Side-chain swaps in a minibinder against a universal stress protein

The target, a nucleotide-binding UspA-family protein from Halobacteria: MYESILVPVDGSEPSDAAVEHACSIAGGDDATVHLVHAVEHPDRGMMGGRVPETIIDELWQEGEDVVEAAAETVRDAGLHAETVVVEGSAPEEIGDYAETHDVDLVVMGTHGRSGLERYLLGSTTERTIRTVHRPMLTVESPP

The starting minibinder, 74 residues long: MPRFSVRNGQHFIAPGVRVYTSLDEASLSERDIEILAALVRRYGLRPVEPEEELTEEEARIYREIIDRVLARLQ

This is the structural model for those sequences.
Amino acid sequence: MYESILVPVDGSEPSDAAVEHACSIAGGDDATVHLVHAVEHPDRGMMGGRVPETIIDELWQEGEDVVEAAAETVRDAGLHAETVVVEGSAPEEIGDYAETHDVDLVVMGTHGRSGLERYLLGSTTERTIRTVHRPMLTVESPP
Amino acid sequence: MPRFSVRNGQHFIAPGVRVYTSLDEASLSERDIEILAALVRRYGLRPVEPEEELTEEEARIYREIIDRVLARLQ
Repeated sequence: MYESILVPVDGSEPSDAAVEHACSIAGGDDATVHLVHAVEHPDRGMMGGRVPETIIDELWQEGEDVVEAAAETVRDAGLHAETVVVEGSAPEEIGDYAETHDVDLVVMGTHGRSGLERYLLGSTTERTIRTVHRPMLTVESPP
Repeated sequence: MPRFSVRNGQHFIAPGVRVYTSLDEASLSERDIEILAALVRRYGLRPVEPEEELTEEEARIYREIIDRVLARLQ
């Protein structure tokens, strides 16, 4: 059924849950799970200044560690993993990646909520829904 | 049944799981519909009933997506 599934990751419990769900969904197919982390520079555009090279390097290294840890989970499930770290706004880069690689499904994690809040979205998820033009599954992490 | 604004692309829900598509996208591809139907079957998803008045175009797209997904389940 699925050939490619995109999972945005940031090392949080919600993103870890999303990876587990993607593996469960993709099981039994020749599917590839794409693990994407977007590096958003803290002062891009607003401060008008340079970000020190060492901070940029640290953000990239953190992103690489996050996608590789998620890729290990995918490979342990017996699936193909692709990792990528990109620079830019997360919703835009996720949407661009999904289009460029013709992914079948985007899977994102959200924090568990209670009451009426369980139907609210985080700001990154809400923006990603508006940018991604592919079916998108959100899953709650356990509270 | 939970109530949501569907203007942000929420079409199907179950406890702890939601599937979104954009209402600004006219017809989804046949592959997208196949994938949505598979997710509906896997998770027991239900269509979201809009709380807000939709424009004629939004209502048409919303119904079209639901009808296409339900047709694939039969």

The site centres on the target's Met136–Val139 strand and neighbouring Pro135. Around them lie the target's N-terminus, Asp102–Leu105, and helices bearing His21, Ser24, Ile25, Ile129 and Arg130. All structures and binding effects here are computed rather than measured.

Each mutant is made from the parent, the best design so far, and every swap is in the binder.

Mutant 1. Problem: Binder Arg31 forms a salt bridge with target Asp104 and hydrogen-bonds to the target's Met1 backbone, while Leu39 rests against target Leu105. Say we introduce Arg31→Ala and Leu39→Ile. Gain, loss, or no real change in predicted binding? Solution: A large loss. No reliable binding pose emerges. Alanine cannot form the salt bridge, and isoleucine may suit the helix less well, but either swap could be responsible.

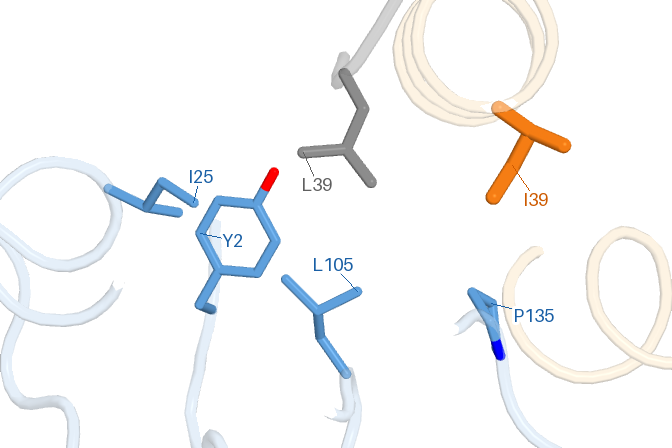
Leu39→Ile overlaid on the parent's pose, with the old side chain gray, the new one orange, and target Tyr2, Ile25, Leu105 and Pro135 blue. Dashes in these pictures mark polar contacts in a single prediction; the text counts only contacts that most of the models share.

Mutant 2. Problem: Binder Arg18, in the second strand, pairs backbones with target Thr138, and its side chain hydrogen-bonds to the backbone of target Arg118 and Tyr119. Would Arg18→Gly improve on the parent? Solution: No, a major setback is predicted. The binder's placement becomes uncertain. Glycine gives up the side-chain bonds, and its flexibility may also loosen the strand.

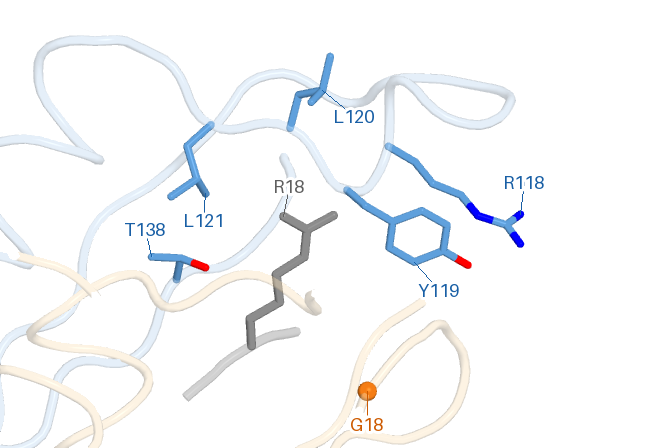
Arg18→Gly on the parent's pose, with target Arg118, Tyr119 and Thr138.

Mutant 3. Problem: Binder Gln10, in a loop, has no steady target contact, while Glu34, in the first helix, lies against target Met1. With Gln10→Leu and Glu34→Tyr, is predicted binding tighter or looser than the parent's? Solution: Much looser. No dependable complex is left to inspect. The ring might crowd the target's N-terminus, or leucine might disturb the loop; the effects cannot be separated.

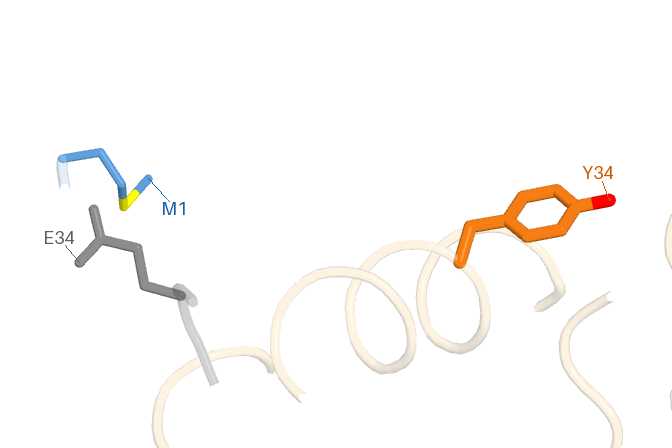
Glu34→Tyr on the parent's pose, with target Met1.

Mutant 4. Problem: Binder Gly16, just before the second strand, shares a backbone hydrogen bond with target Glu140. Is Gly16→Leu a good or bad idea for binding? Solution: A bad idea; predicted binding drops sharply. The mutant finds no convincing pose. Glycine allows backbone angles and close approaches that leucine resists, and this loop may need them.

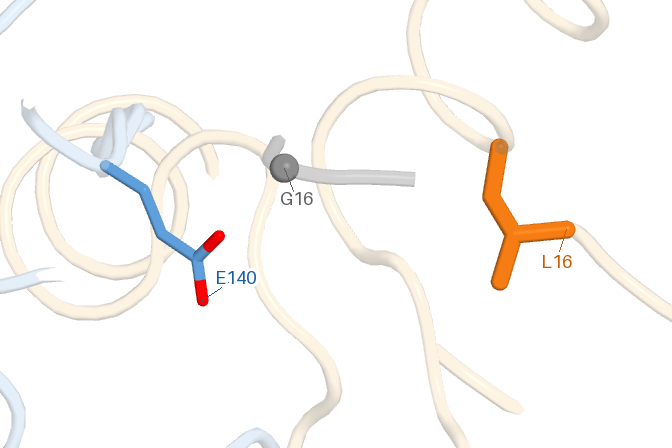
Gly16→Leu on the parent's pose, with target Glu140.

Mutant 5. Problem: Binder Pro2 makes no lasting target contact, whereas Tyr43 hydrogen-bonds to target His21 and nestles against it and target Ile25 and Leu137. Pick the word for predicted binding after Pro2→Val and Tyr43→Ser: stronger or weaker? Solution: Weaker, by far. The docking is unreliable. Serine is probably too short to replace the ring's contacts, although the proline swap may contribute.

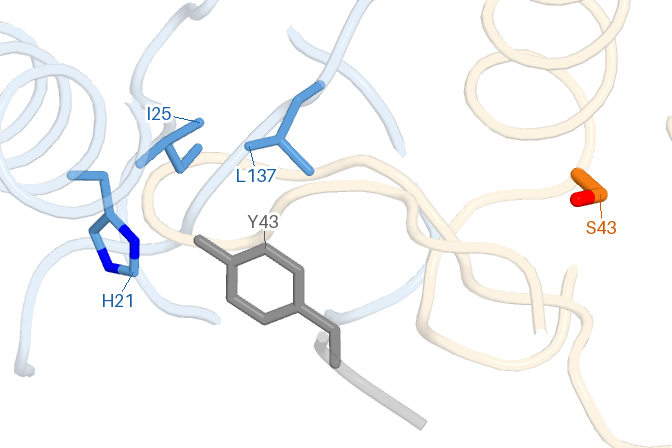
Tyr43→Ser on the parent's pose, with target His21, Ile25 and Leu137.

Mutant 6. Problem: Binder Arg18 hydrogen-bonds to the target backbone at Arg118, Tyr119 and Thr138. Does Arg18→Val make the association less stable? Solution: Yes, it is predicted to become far less stable. No trustworthy pose results. Valine suits strands yet fails as glycine does, suggesting that arginine's long, charged side chain matters beyond strand preference.

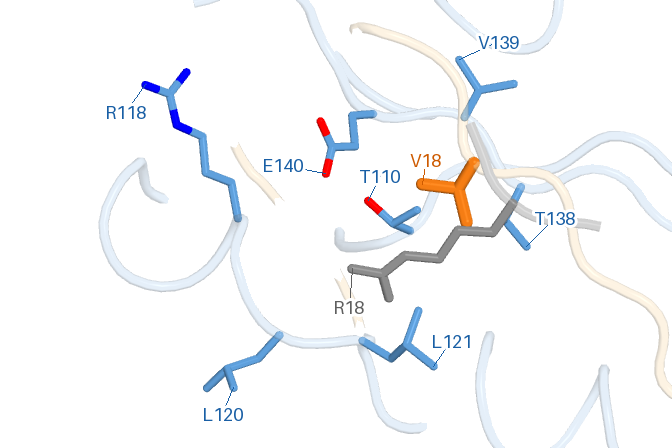
Arg18→Val with target Arg118, Leu120, Leu121 and Thr138.

Mutant 7. Problem: Binder Asn8 hydrogen-bonds from a loop to target Arg130. Say we introduce Asn8→Met. Gain, loss, or no real change in predicted binding? Solution: A large loss. The interface is no longer well defined. Methionine is longer and a poor hydrogen-bond partner, so it may be ill suited to a spot beside arginine.

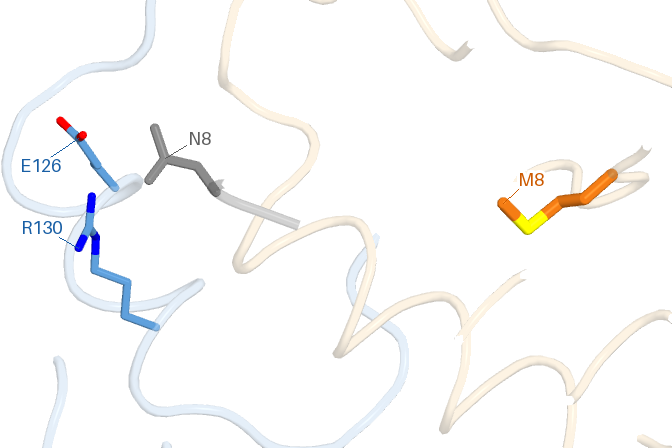
Asn8→Met on the parent's pose, with target Glu126 and Arg130.

Mutant 8. Problem: Binder Val17, in the second strand, presses against target Leu137. Would trading the parent for the Val17→Leu mutant improve binding? Solution: No, the prediction is a severe setback. New contacts cannot be assigned with confidence. Both residues are hydrophobic, so valine's compact shape and strand preference are the likely difference.

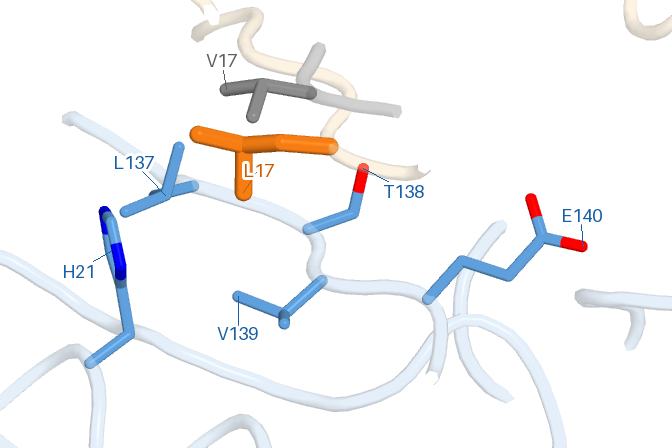
Val17→Leu with target His21, Leu137 and Val139.

Mutant 9. Problem: Binder Pro2 has no steady partner on the target, while Arg42 hydrogen-bonds to the side chain and backbone of target Ser24 and leans on target Ile25. With Pro2→Phe and Arg42→Trp, is modelled binding tighter or looser than the parent's? Solution: Far looser. The binder lacks a credible placement. Tryptophan probably cannot reproduce arginine's hydrogen bonds, though this pair isolates neither swap.

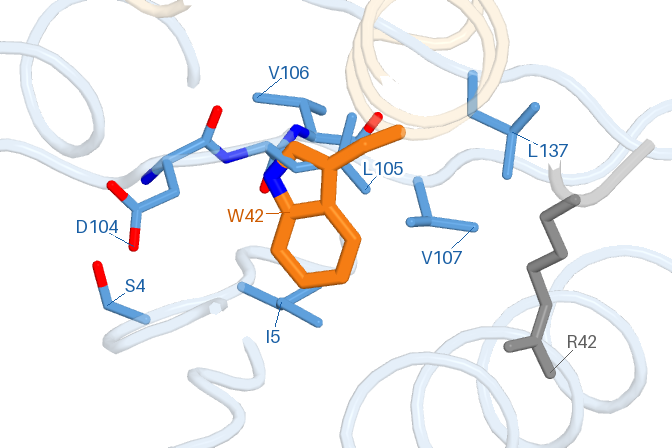
Arg42→Trp on the parent's pose, with target Asp104, Leu105 and Leu137.

Mutant 10. Problem: In the binder's first helix, Glu34 lies against target Met1 and Leu36 against target Pro135. Are Glu34→Asp and Leu36→Val together a good or bad idea for binding? Solution: A good idea; predicted affinity rises, and both swaps enter the new parent. Asp34 only grazes target Met1, while Val36 keeps the contact with target Pro135. Shorter side chains may let the helix sit more comfortably, but the contacts do not explain the gain, and neither swap can be credited alone.

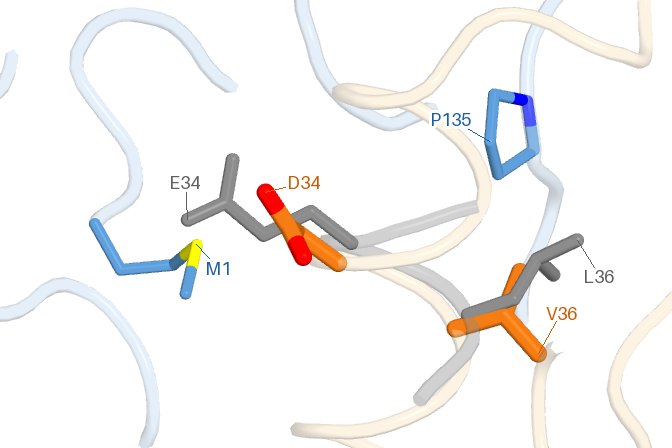
Leu36→Val and Glu34→Asp with target Met1 and Pro135.

Mutant 11. Problem: In the new parent, binder Arg42 still hydrogen-bonds to target Ser24 and touches target Ile25. Pick the word for predicted binding after Arg42→His: stronger or weaker? Solution: Much weaker. No clear binding mode remains. This single swap shows that the position matters; histidine, shorter and mostly uncharged, probably cannot make the same bonds.

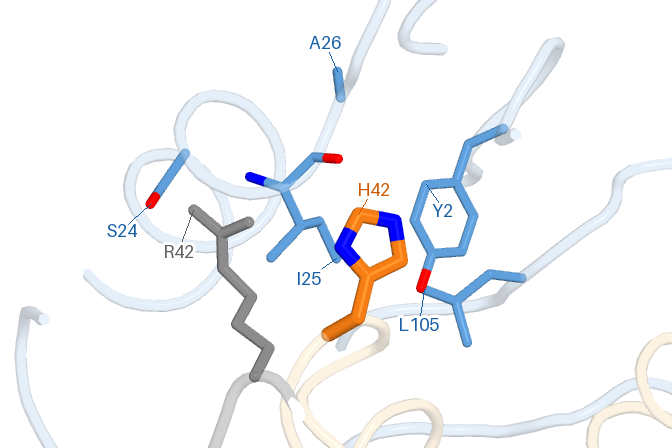
Arg42→His on the parent's pose, with target Tyr2, Ser24 and Ile25.

Mutant 12. Problem: Binder Phe4, against target Tyr119 in the starting design, now has no steady target contact. Binder Arg31 retains its bonds to target Asp104 and Met1. Do Phe4→Tyr and Arg31→Glu make the association less stable? Solution: Yes, its predicted stability falls steeply. The pose is in doubt. Glutamate would be expected to repel target Asp104, although an effect of the tyrosine cannot be excluded.

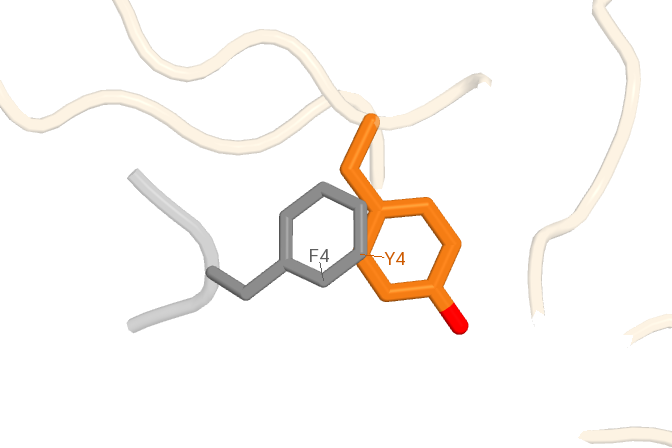
Phe4→Tyr on the parent's pose, with no target residue near enough to draw.

Mutant 13. Problem: Binder Phe4 lacks a consistent target contact, while Ile35 sits among target Met1, Tyr2, Asp104 and Pro135. Say we introduce Phe4→Ile and Ile35→Val. Gain, loss, or no real change in computed binding? Solution: A large loss. No reliable interface appears. Valine may underfill this hollow, or removing the Phe4 ring may disturb the binder itself.

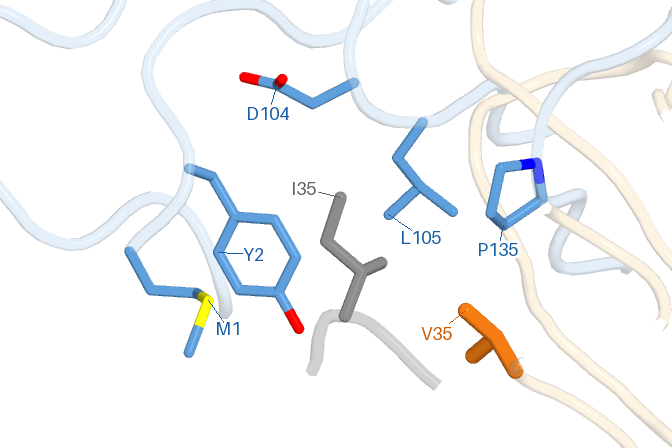
Ile35→Val on the parent's pose, with target Met1, Tyr2, Asp104 and Pro135.

Mutant 14. Problem: Binder Asp34 just brushes target Met1, and Arg42 engages target Ser24 and Ile25. Would Asp34→Phe with Arg42→Gly improve on the parent? Solution: No, a major setback is predicted. The binder cannot be placed with confidence. Losing arginine's contacts is a plausible cause, consistent with the histidine mutant, but phenylalanine may add its own penalty.

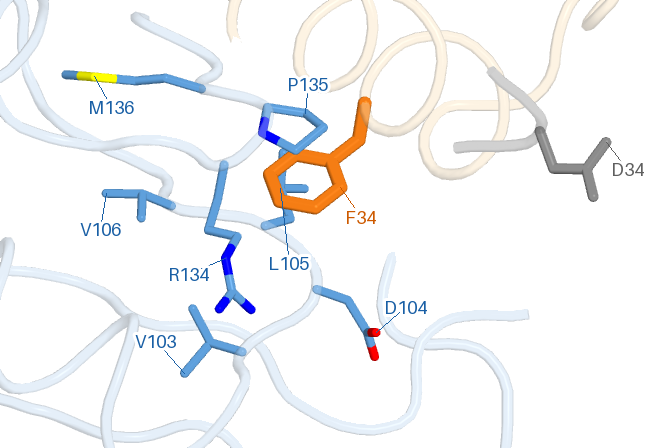
Asp34→Phe on the parent's pose, with target Asp104, Arg134 and Pro135.

Mutant 15. Problem: Binder Ile35 contacts target Met1, Tyr2, Asp104 and Pro135. Relative to the parent, is the Ile35→Met mutant predicted to bind more tightly or more loosely? Solution: Far more loosely. Its position on the target is uncertain. Methionine is hydrophobic too, but longer and unbranched, so this spot seems to select for isoleucine's size and shape.

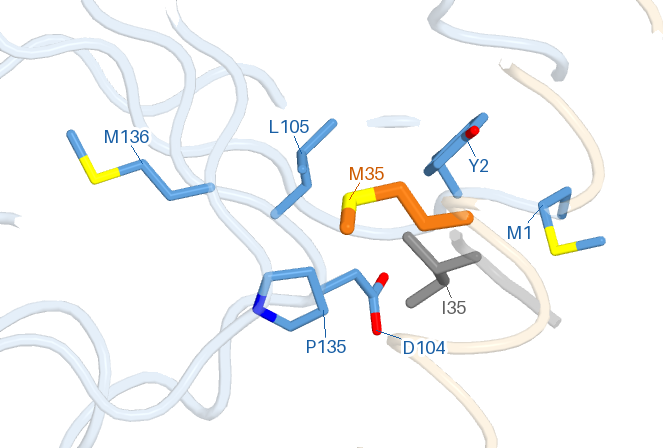
Ile35→Met on the parent's pose, with target Met1, Tyr2, Asp104 and Pro135.

Mutant 16. Problem: Binder Ser5, in a loop, makes only glancing contact with target Arg130. Is Ser5→Leu a good or bad idea for binding? Solution: A good idea; predicted affinity rises, and the swap is kept. Leu5 lightly touches target Glu126 and Arg130. Elsewhere, binder Arg31 loses its hydrogen bond to target Met1 but gains a salt bridge with target Asp102 and hydrogen bonds to the backbone of target Asp102 and Val103. That rearrangement may contribute, though leucine's faint contacts do not explain how it arises.

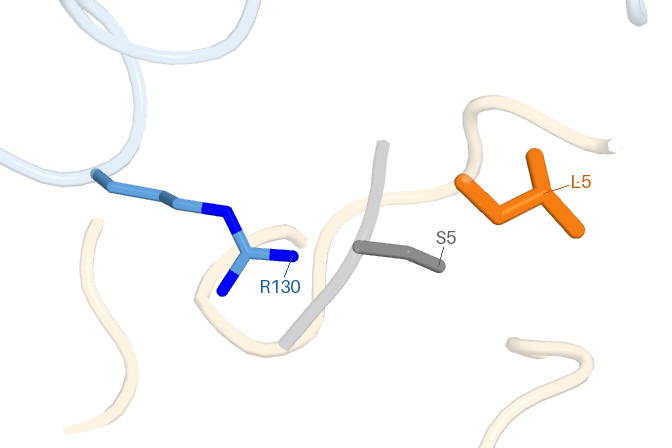
Ser5→Leu with target Arg130.

The best design overall is mutant 16, which carries Ser5→Leu, Glu34→Asp and Leu36→Val. It is predicted to bind far better than the start, with a confidently modelled interface.

Its sequence: MPRFLVRNGQHFIAPGVRVYTSLDEASLSERDIDIVAALVRRYGLRPVEPEEELTEEEARIYREIIDRVLARLQ

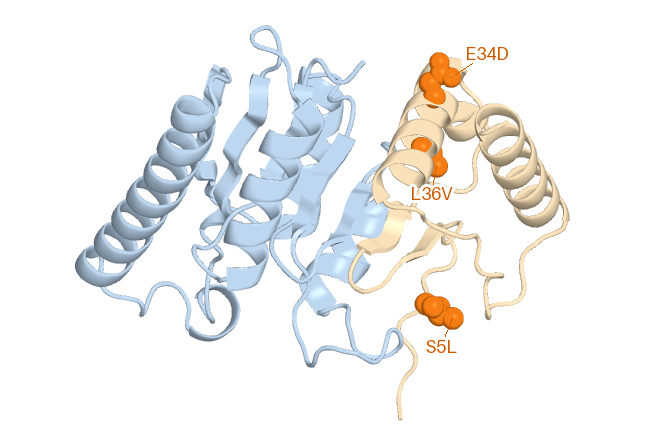
The whole final complex, with the target pale blue, the binder pale orange, and side chains that differ from the start as orange spheres.

The predictions favor a binder that pairs a strand with the target and lays a helix alongside. Binder Gly16, Arg18 and Tyr20 make backbone hydrogen bonds to target Glu140, Thr138 and Met136, respectively. This stretch favors glycine at 16, compact valine at 17 against target Leu137, and arginine at 18, although that side chain's initial hydrogen bonds are absent from the final model. Binder position 8, which ends up against target Ile129, prefers small, polar asparagine to methionine.

Along the helix, the favored binder has hydrophobic residues between two arginines. Ile35 and Val36 cover target Pro135, and Leu39 meets target Tyr2 and Leu105. Arg31 offers positive charge to target Asp102 and Asp104, while Arg42 reaches target Ser24. Next to it, Tyr43 lays a ring against target His21, Ile25 and Leu137. Support for binder positions 31, 36, 39 and 43 comes only from contacts and paired swaps. Binder Asp24 and Asp32 bond to target His133 and Arg134, respectively, but are untested.

The predictions argue against shortening the interface arginines, placing negative charge opposite the target's aspartates, or assuming that similar hydrophobic residues are interchangeable at binder positions 17 and 35. They favor keeping that core intact, with leucine at the lightly touching position 5 and the shorter Asp34 and Val36 together.